Mutating a nanobody against an archaeal ArsR-type protein

The target is an HTH arsR-type domain-containing protein from Candidatus Woesearchaeota archaeon: MVKKVSIWLTLEPLLYSGPKHLAEISRELKKAHTTVRKQLAMFEKMGLVEKKKKGRQTFYRLKRIPLIIDYLTIIEKERLIRKCKKELVLKEIAQHLHSFHNPILVFGSAVNSIKKARDVDLLVVGKFNRREVEILERKLNLKFHVINVKSLKEINESLKKEITKKHLIIQGSEELIKWMIS

The starting nanobody, numbered sequentially along its chain, is: QVQLVESGGGLVQAGGSLRLSCTASGRTYRIYAMAWFRQAPGKERDRVSAIGIYVDKTWYHDSVKGRFTISRDNAKNTVYLQMNSLKPEDTAVYYCAARRSYDLDDPDGYDYWGQGTQVTVSS

Predicted starting complex, target first:
């Protein structure tokens, strides 16, 4: 399967939460149950997914394997690329922010659609050039709301939980993923 | 579209205590930091203390460290300033302020301000 929709994105509902029933996974992916079941069986064979029966229901989750960070990084990068193909404004944002070299992610309502949100919440780790964010705001007619911290340890559990549940990693995937699964 | 309402000001003798409260209402979902400022007559408005709403960090002006404590109750959208061992030089109008970003090292960029509450410390 080359150059179509990435099979890796089937795991998206399971990245940081689980276990989940097939129906829930299919609803989140907006895909038929039979398609999702087939794809999960493939990942089960690869050793990335396990299923557990609870009564008459079957639940799926990601296995905590030694290379989990590497696989999560693949999936997160596929999510960014797919979203950038769908939304050109996001592509512009990602390309601009890559020059910062900081760990950066988008959270809040803009994760689903920047066009609808018009306000973009960013988490930025470390010192950054605020002027470059202002340039991007004017170029794209957007408003950015930056939470800038020196360390991810400064972020409280309620925001960490919110970000882990819904985010879009722009840069610094390994550090951000380690933080989210810790 | 955020309103900030202060309460708890008043007259107190030196050495006494007061607790200020500031409740945010309206579109509060993007309030990432809150602070207390004060302004005495003829003086500039100075930041007294600040707190992150989602970041477990506080900041205090040196003149109040050890005497004042800032805290928050996120469920109530409320920030508190417990002021102990009050001195006549603490007399000022105290303002609550809120910010749609977080950077406690930057005292500027507060987007929303309350009307202020008078604190008077008699000797």
């Amino acid at each position: 399967m080359v150059k179509k929709v990435s099979i890796w994105l089937t795991l998206e509902p399971l990245l940081y939460s689980g276990p989940k029933h097939l129906a829930e996974i299919s609803r989140e992916l907006k895909k038929a149950h039979t398609t999702v079941r087939k794809q999960l069986a493939m990942f089960e064979k690869m050793g990335l997914v396990e299923k557990k029966k609870k009564g008459r229901q079957t639940f799926y989750r990601l296995k905590r394997i030694p290379l989990i960070i590497d696989y999560l990084t693949i999936i997160e990068k596929e999510r960014l690329i797919r979203k950038c193909k769908k939304e050109l404004v996001l592509k512009e944002i990602a390309q601009h922010l890559h020059s910062f070299h900081n760990p950066i992610l988008v959270f809040g309502s803009a994760v689903n659609s920047i066009k609808k949100a018009r306000d973009v919440d960013l988490l930025v780790v470390g010192k950054f050039n605020r002027r470059e964010v202002e340039i991007l705001e004017r170029k794209l007619n957007l408003k950015f709301h930056v939470i800038n911290v020196k360390s991810l340890k400064e972020i409280n559990e309620s925001l960490k939980k919110e970000i882990t549940k819904k985010h879009l990693i722009i840069q610094g995937s390994e550090e951000l993923i380690k933080w989210m699964i810790s | 579209q955020v309103q900030l309402v202060e309460s708890g000001g008043g007259l107190v003798q030196a050495g006494g205590s007061l607790r200020l409260s500031c409740t945010a209402s309206g579109r509060t979902y993007r309030i990432y930091a809150m602070a207390w400022f004060r302004q005495a007559p003829g003086k500039e408005r100075d930041r007294v203390s600040a707190i992150g709403i989602y970041v477990d960090k506080t900041w205090y002006h040196d003149s109040v460290k050890g005497r004042f404590t800032i805290s928050r109750d996120n469920a109530k959208n409320t920030v508190y300033l417990q002021m102990n061992s009050l001195k006549p030089e603490d007399t000022a109008v105290y303002y609550c302020a809120a910010r749609r970003s977080y950077d406690l090292d930057d005292p500027d960029g507060y987007d929303y301000w309350g009307q202020g509450t008078q604190v008077t410390v008699s000797s």

All structures here are computed, and every binding outcome is judged from those models, not measured.

With the starting nanobody as the reference, what do Y32→F in CDR1 and Y102→A in CDR3 do? They are predicted to diminish binding sharply. Y32 lies against target F107 and I147 and hydrogen-bonds to D121, while Y102 rests on target I147 and V149 and pairs its backbone with V146 and N148. The variant cannot be placed reliably, and either the lost hydroxyl or the lost ring could be responsible.

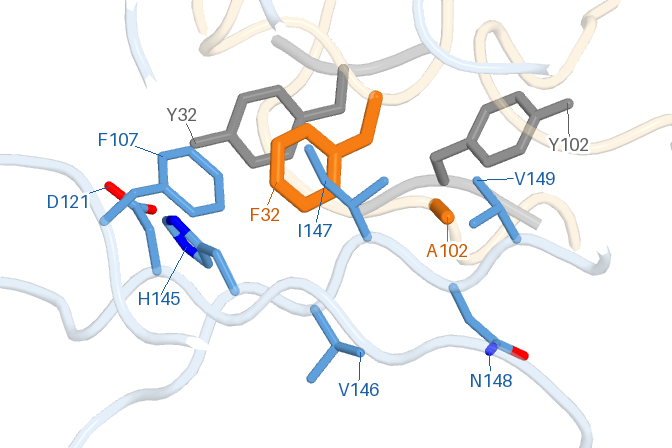
Y32→F and Y102→A near target F107, D121, I147 and V149, with old side chains gray, new ones orange and target residues blue. The close-ups each come from a single predicted structure, whose polar contacts are dashed; a bond that most other predictions lack is treated as absent in the text.

What about Y54→I and D56→A in CDR2, with D103→N in CDR3? This variant is predicted to diminish binding greatly and has no dependable pose. In the reference, Y54 and D56 form backbone hydrogen bonds with target N156 and E154 respectively, Y54 touches L159, and D103 has no consistent partner. Isoleucine and alanine could still make those bonds, so the contacts leave the loss unexplained.

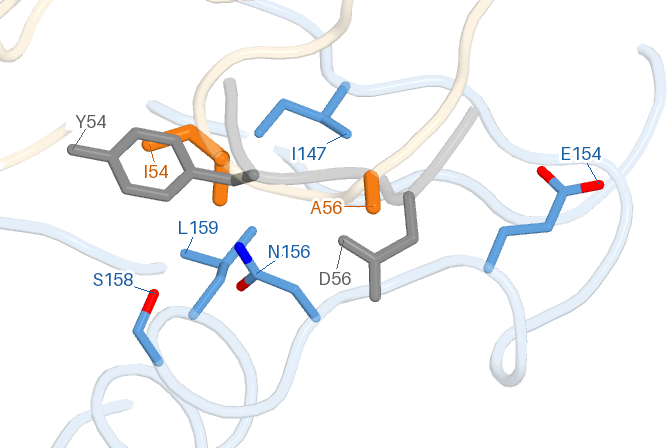
Y54→I and D56→A, laid onto the reference pose near target E154, N156 and L159.

How do the CDR3 mutations S101→N and D105→L fare? They are predicted to diminish binding severely, leaving the pose uncertain. S101 only grazes target V146, but D105 forms a salt bridge with target K150. Leucine cannot pair with that charge, which may contribute.

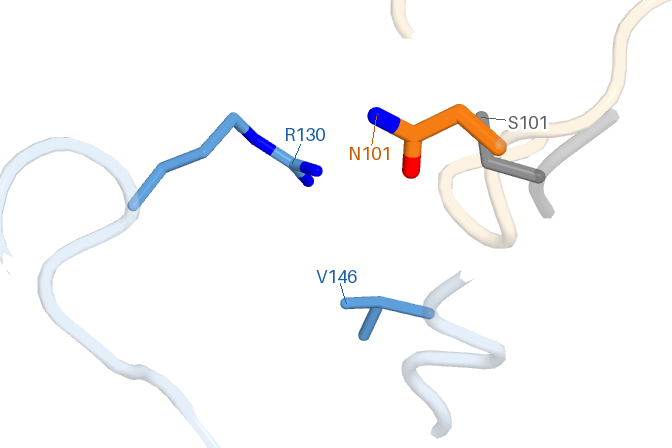
S101→N, overlaid on the reference pose beside target R130 and V146.

What follows from Y32→T with Y54→G? Again the mutations are predicted to diminish binding greatly, and no convincing complex forms. Threonine is probably too short to span target F107, I147 and D121 as Y32 does, and glycine has no side chain to reach L159. The two effects cannot be separated here.

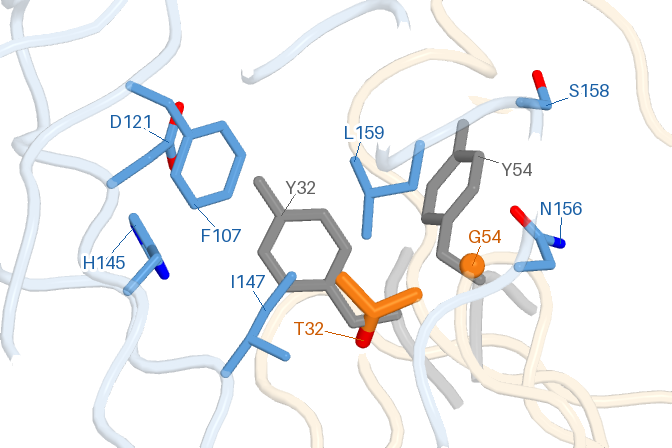
Y32→T and Y54→G near target F107, D121, I147 and L159.

What is the effect of D56→Y with D103→S? The pair is predicted to diminish binding by a wide margin. Y56 keeps the backbone bond to target E154, leans on I155 and N156, and hydrogen-bonds to the E157 backbone, while S103 brushes target R130. However, binder V55 loses target V149 and binder K57 loses E154, so the bulky ring may gain its contacts at its neighbours' expense.

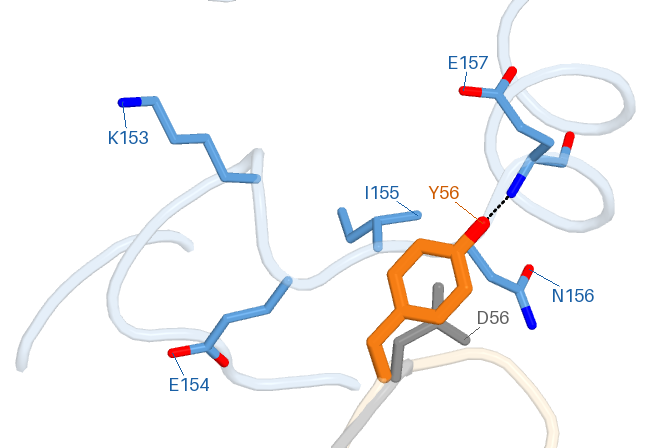
D56→Y beside target E154, I155, N156 and E157.

How does the nanobody respond to V55→D in CDR2 and R100→E in CDR3? Together they are predicted to diminish binding heavily, with no settled pose. V55 sits against target V149 and E154, and R100 against target H145. The new negative charges might be repelled by the target's E154 and D119.

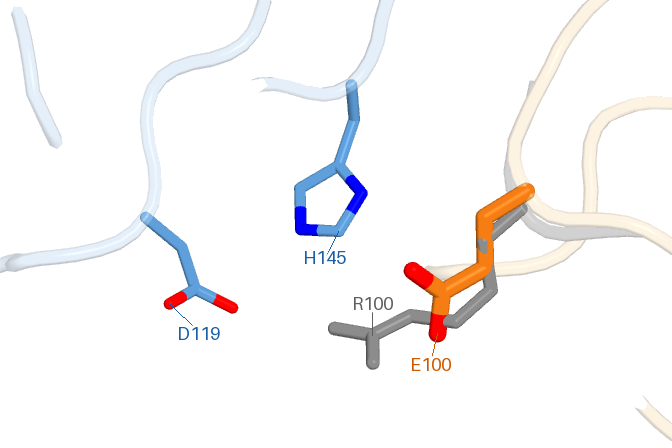
R100→E, superimposed on the reference pose near target D119 and H145.

What happens with V55→I, D56→G and L104→A? The trio is predicted to diminish binding greatly, and its placement is unreliable. Isoleucine adds bulk where V55 meets target V149 and E154, and glycine may loosen the backbone that bonds to E154. L104 in CDR3 has no lasting contact to lose, so the cause remains open.

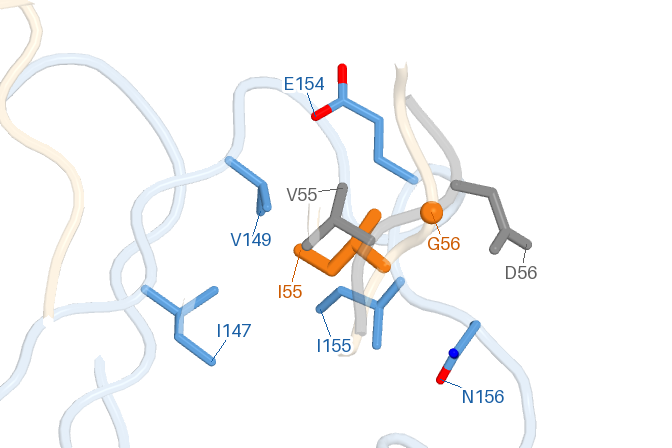
V55→I and D56→G, laid onto the reference pose near target V149, E154 and N156.

Where do Y54→N and Y102→Q lead? They are predicted to diminish binding steeply, without a trustworthy pose. Both replace rings with smaller polar amides. Glutamine is plausibly a poor match for the hydrophobic target strand residues I147 and V149, though the change beside L159 could also matter.

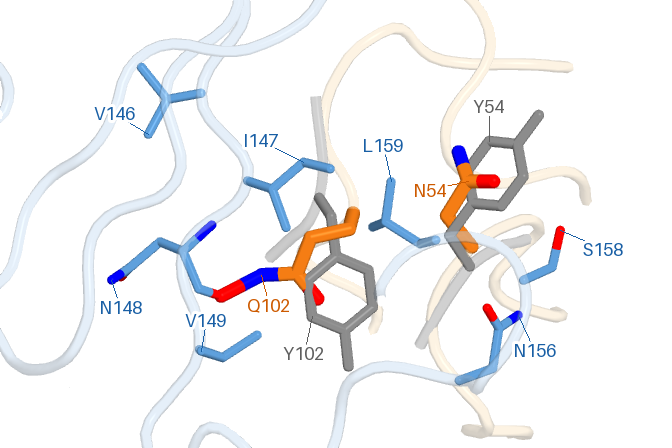
Y54→N and Y102→Q near target I147, V149, N156 and L159.

What do Y32→E and Y54→P do? This variant is predicted to diminish binding drastically, and the model finds no clear fit. Glutamate would bring a negative charge toward target D121 and the nonpolar F107 and I147. Proline lacks an amide hydrogen and restricts the backbone, which could disturb pairing with target N156.

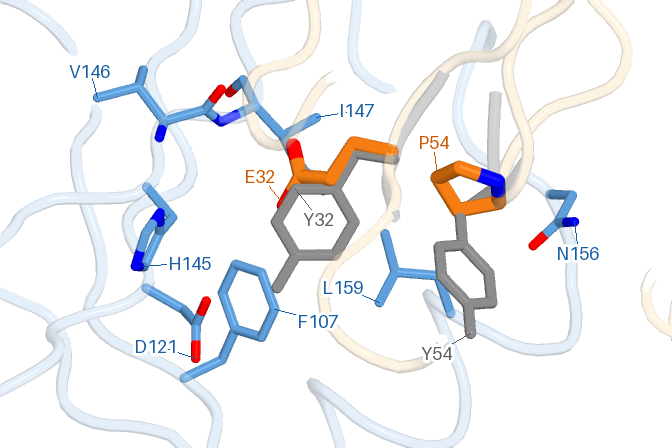
Y32→E and Y54→P, overlaid on the reference pose near target F107, D121, I147 and N156.

How about Y32→D, Y54→F and D56→R? A large effect is predicted: they diminish binding and leave the pose in doubt. Phenylalanine retains a ring for target L159, but aspartate may suit the F107, I147 and D121 patch poorly, and arginine adds bulk and reverses the charge beside target E154.

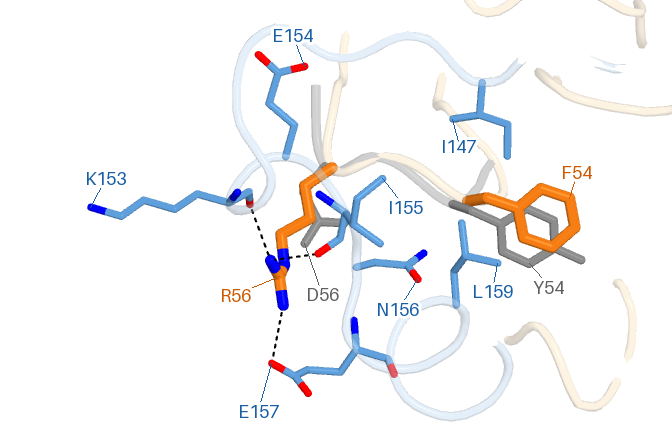
Y54→F and D56→R near target E154, N156 and L159.

What comes of Y32→Q with R100→L? These are predicted to diminish binding substantially, again with no reliable complex. Glutamine removes the ring from target F107 and I147, and leucine removes the long, charged side chain beside target H145. Every variant replacing Y32 has lost ground, which suggests it matters, although none changes it alone.

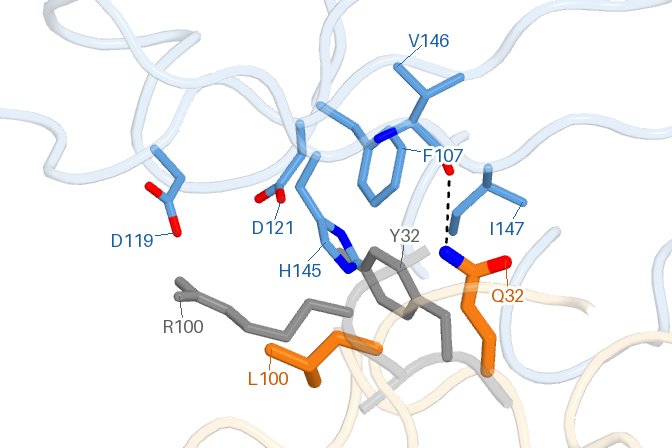
Y32→Q and R100→L near target F107, D121, H145 and I147.

How does R30→K in CDR1 fare alongside Y54→G and D56→N? The combination is predicted to boost binding and becomes the reference. R30 touches target H145 and forms salt bridges with D119 and D121, whereas K30 keeps the bridge to D121 alone. G54 gives up target L159 but retains its backbone bond to N156, and N56 keeps the E154 bond while adding contact with N156. Binder Y32 loses its hydrogen bond to D121.

The contacts do not readily explain the gain, though removing a negative charge near E154 may help. The ring at 54 appears dispensable here, casting more suspicion on Y32→T in the earlier variant with Y54→G.

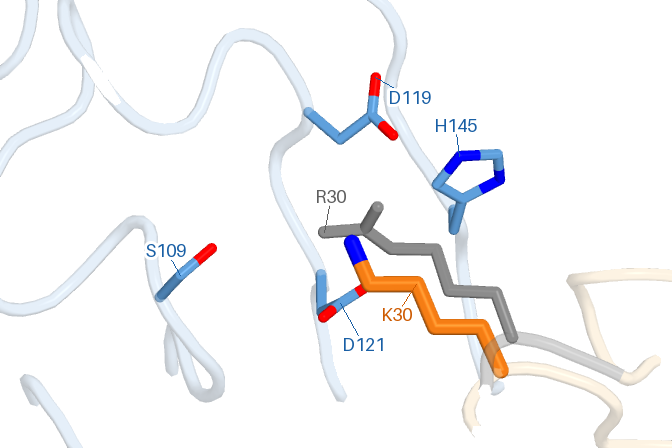
R30→K near target D119, D121 and H145.

From this reference, what do G54→Y and L104→P do? They are predicted to diminish binding greatly. Y54 regains target L159, binder Y32 recovers its D121 bond, and binder R100 gains a backbone hydrogen bond to target H145. Yet P104, replacing a leucine with no steady partner, only skims target N148, and binder Y102 no longer rests against that residue. Proline may distort CDR3 beside the target strand, though the returning tyrosine cannot be excluded.

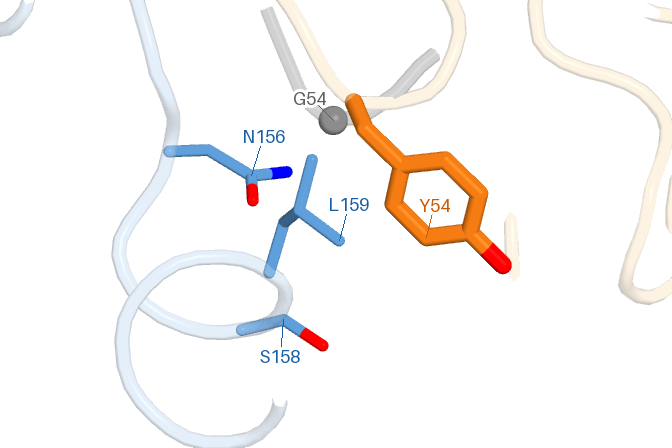
G54→Y beside target N156, S158 and L159.

What is the result of D103→Y with L104→F? The pair is predicted to boost binding and is carried into the next reference. Position 103 trades a salt bridge with target R130, present in the current reference, for a ring touching F128, R130, V146 and N148. F104 now lies against target G126, K127, N148, V149 and K150 and forms a backbone hydrogen bond with N148. Binder S101 also touches V146 and bonds to its backbone. Broad aromatic coverage of the strand and its surroundings seems to outweigh both the lost bridge and binder R99 approaching the like-charged R130.

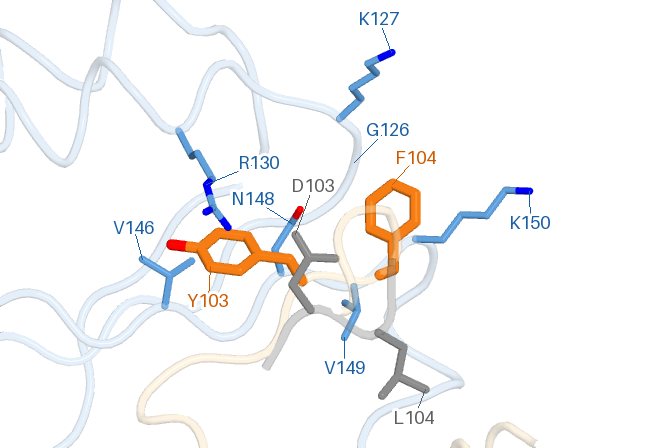
D103→Y and L104→F near target G126, K127, R130, N148 and K150.

What do N56→T in CDR2 and D106→W in CDR3 bring? They are predicted to boost binding, so this variant takes over as the reference. T56 retains both of asparagine's contacts and adds a hydrogen bond to the target E154 backbone, plausibly through its hydroxyl. W106 gives up a salt bridge with target R130 and finds no regular partner. Meanwhile, binder P107 settles against R130, binder R99 no longer crowds that charge, and binder V55 shifts from target V149 to I155. Any benefit from tryptophan is probably indirect.

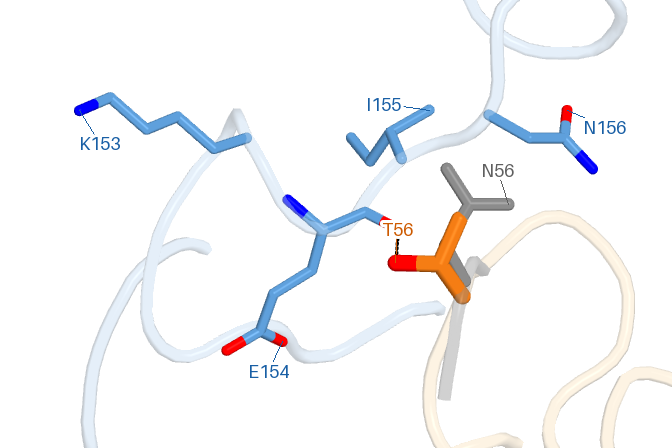
N56→T beside target K153, E154, I155 and N156.

How do G54→K and Y103→D compare? They are predicted to diminish binding. K54 keeps the backbone bond to target N156 and reaches L159. D103 restores the R130 salt bridge but abandons target F128, V146 and N148, and binder S101 loses its hold on V146. With F104 still present, this suggests that the ring at 103 contributes in its own right, although lysine may share the blame.

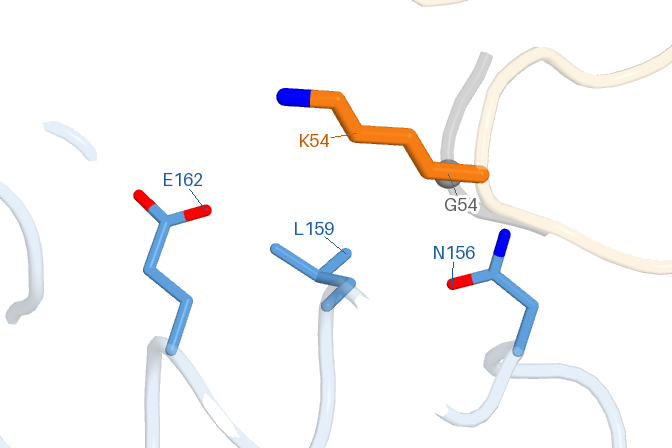
G54→K near target N156, L159 and E162.

What happens with Y103→L and F104→T? This variant is predicted to diminish binding sharply. L103 still touches target F128, R130 and V146 but misses N148. T104 keeps side-chain contact with target N148, V149 and K150, but loses G126, K127 and the N148 backbone bond. Binder K30 and Y32 also slip off target H145. The smaller side chains apparently cover this surface too thinly.

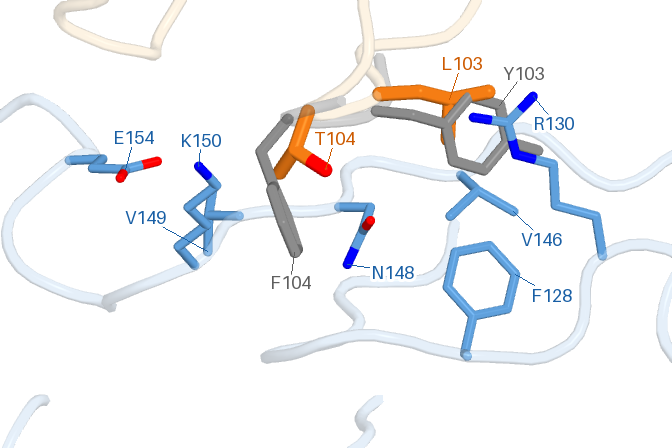
Y103→L and F104→T near target F128, R130, N148 and K150.

The best design carries R30→K, Y54→G, D56→T, D103→Y, L104→F and D106→W. Together these are predicted to boost binding greatly over the start, with a confidently modelled interface. Its sequence is: QVQLVESGGGLVQAGGSLRLSCTASGRTYKIYAMAWFRQAPGKERDRVSAIGIGVTKTWYHDSVKGRFTISRDNAKNTVYLQMNSLKPEDTAVYYCAARRSYYFDWPDGYDYWGQGTQVTVSS

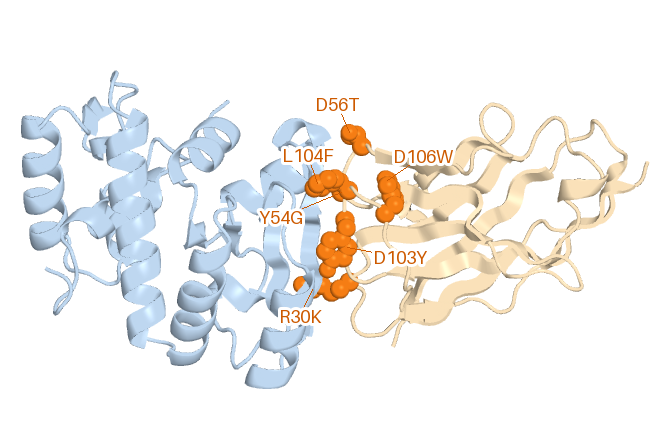
The final complex, with the target pale blue, the binder pale orange and side chains differing from the start as orange spheres.

The predictions favor a CDR3 that runs along the target's F144 to V149 strand, with binder Y102 and F104 pairing through their backbones and aromatic rings at 102, 103 and 104 covering the surface. They favor keeping binder Y32 against target F107, H145 and I147, and a small hydrophobic V55. In CDR2, glycine at 54 and a compact polar residue at 56 suit backbone bonding to target N156 and E154. Binder K30, R100 and D105 supply opposite charges for target D121, E137 and R130.

The models argue against replacing Y32 or Y102, shrinking the rings at 103 and 104, putting proline at 54 or 104, making 55 or 100 acidic, and adding bulk at 56. Because every variant combines mutations, each single-position preference remains an inference.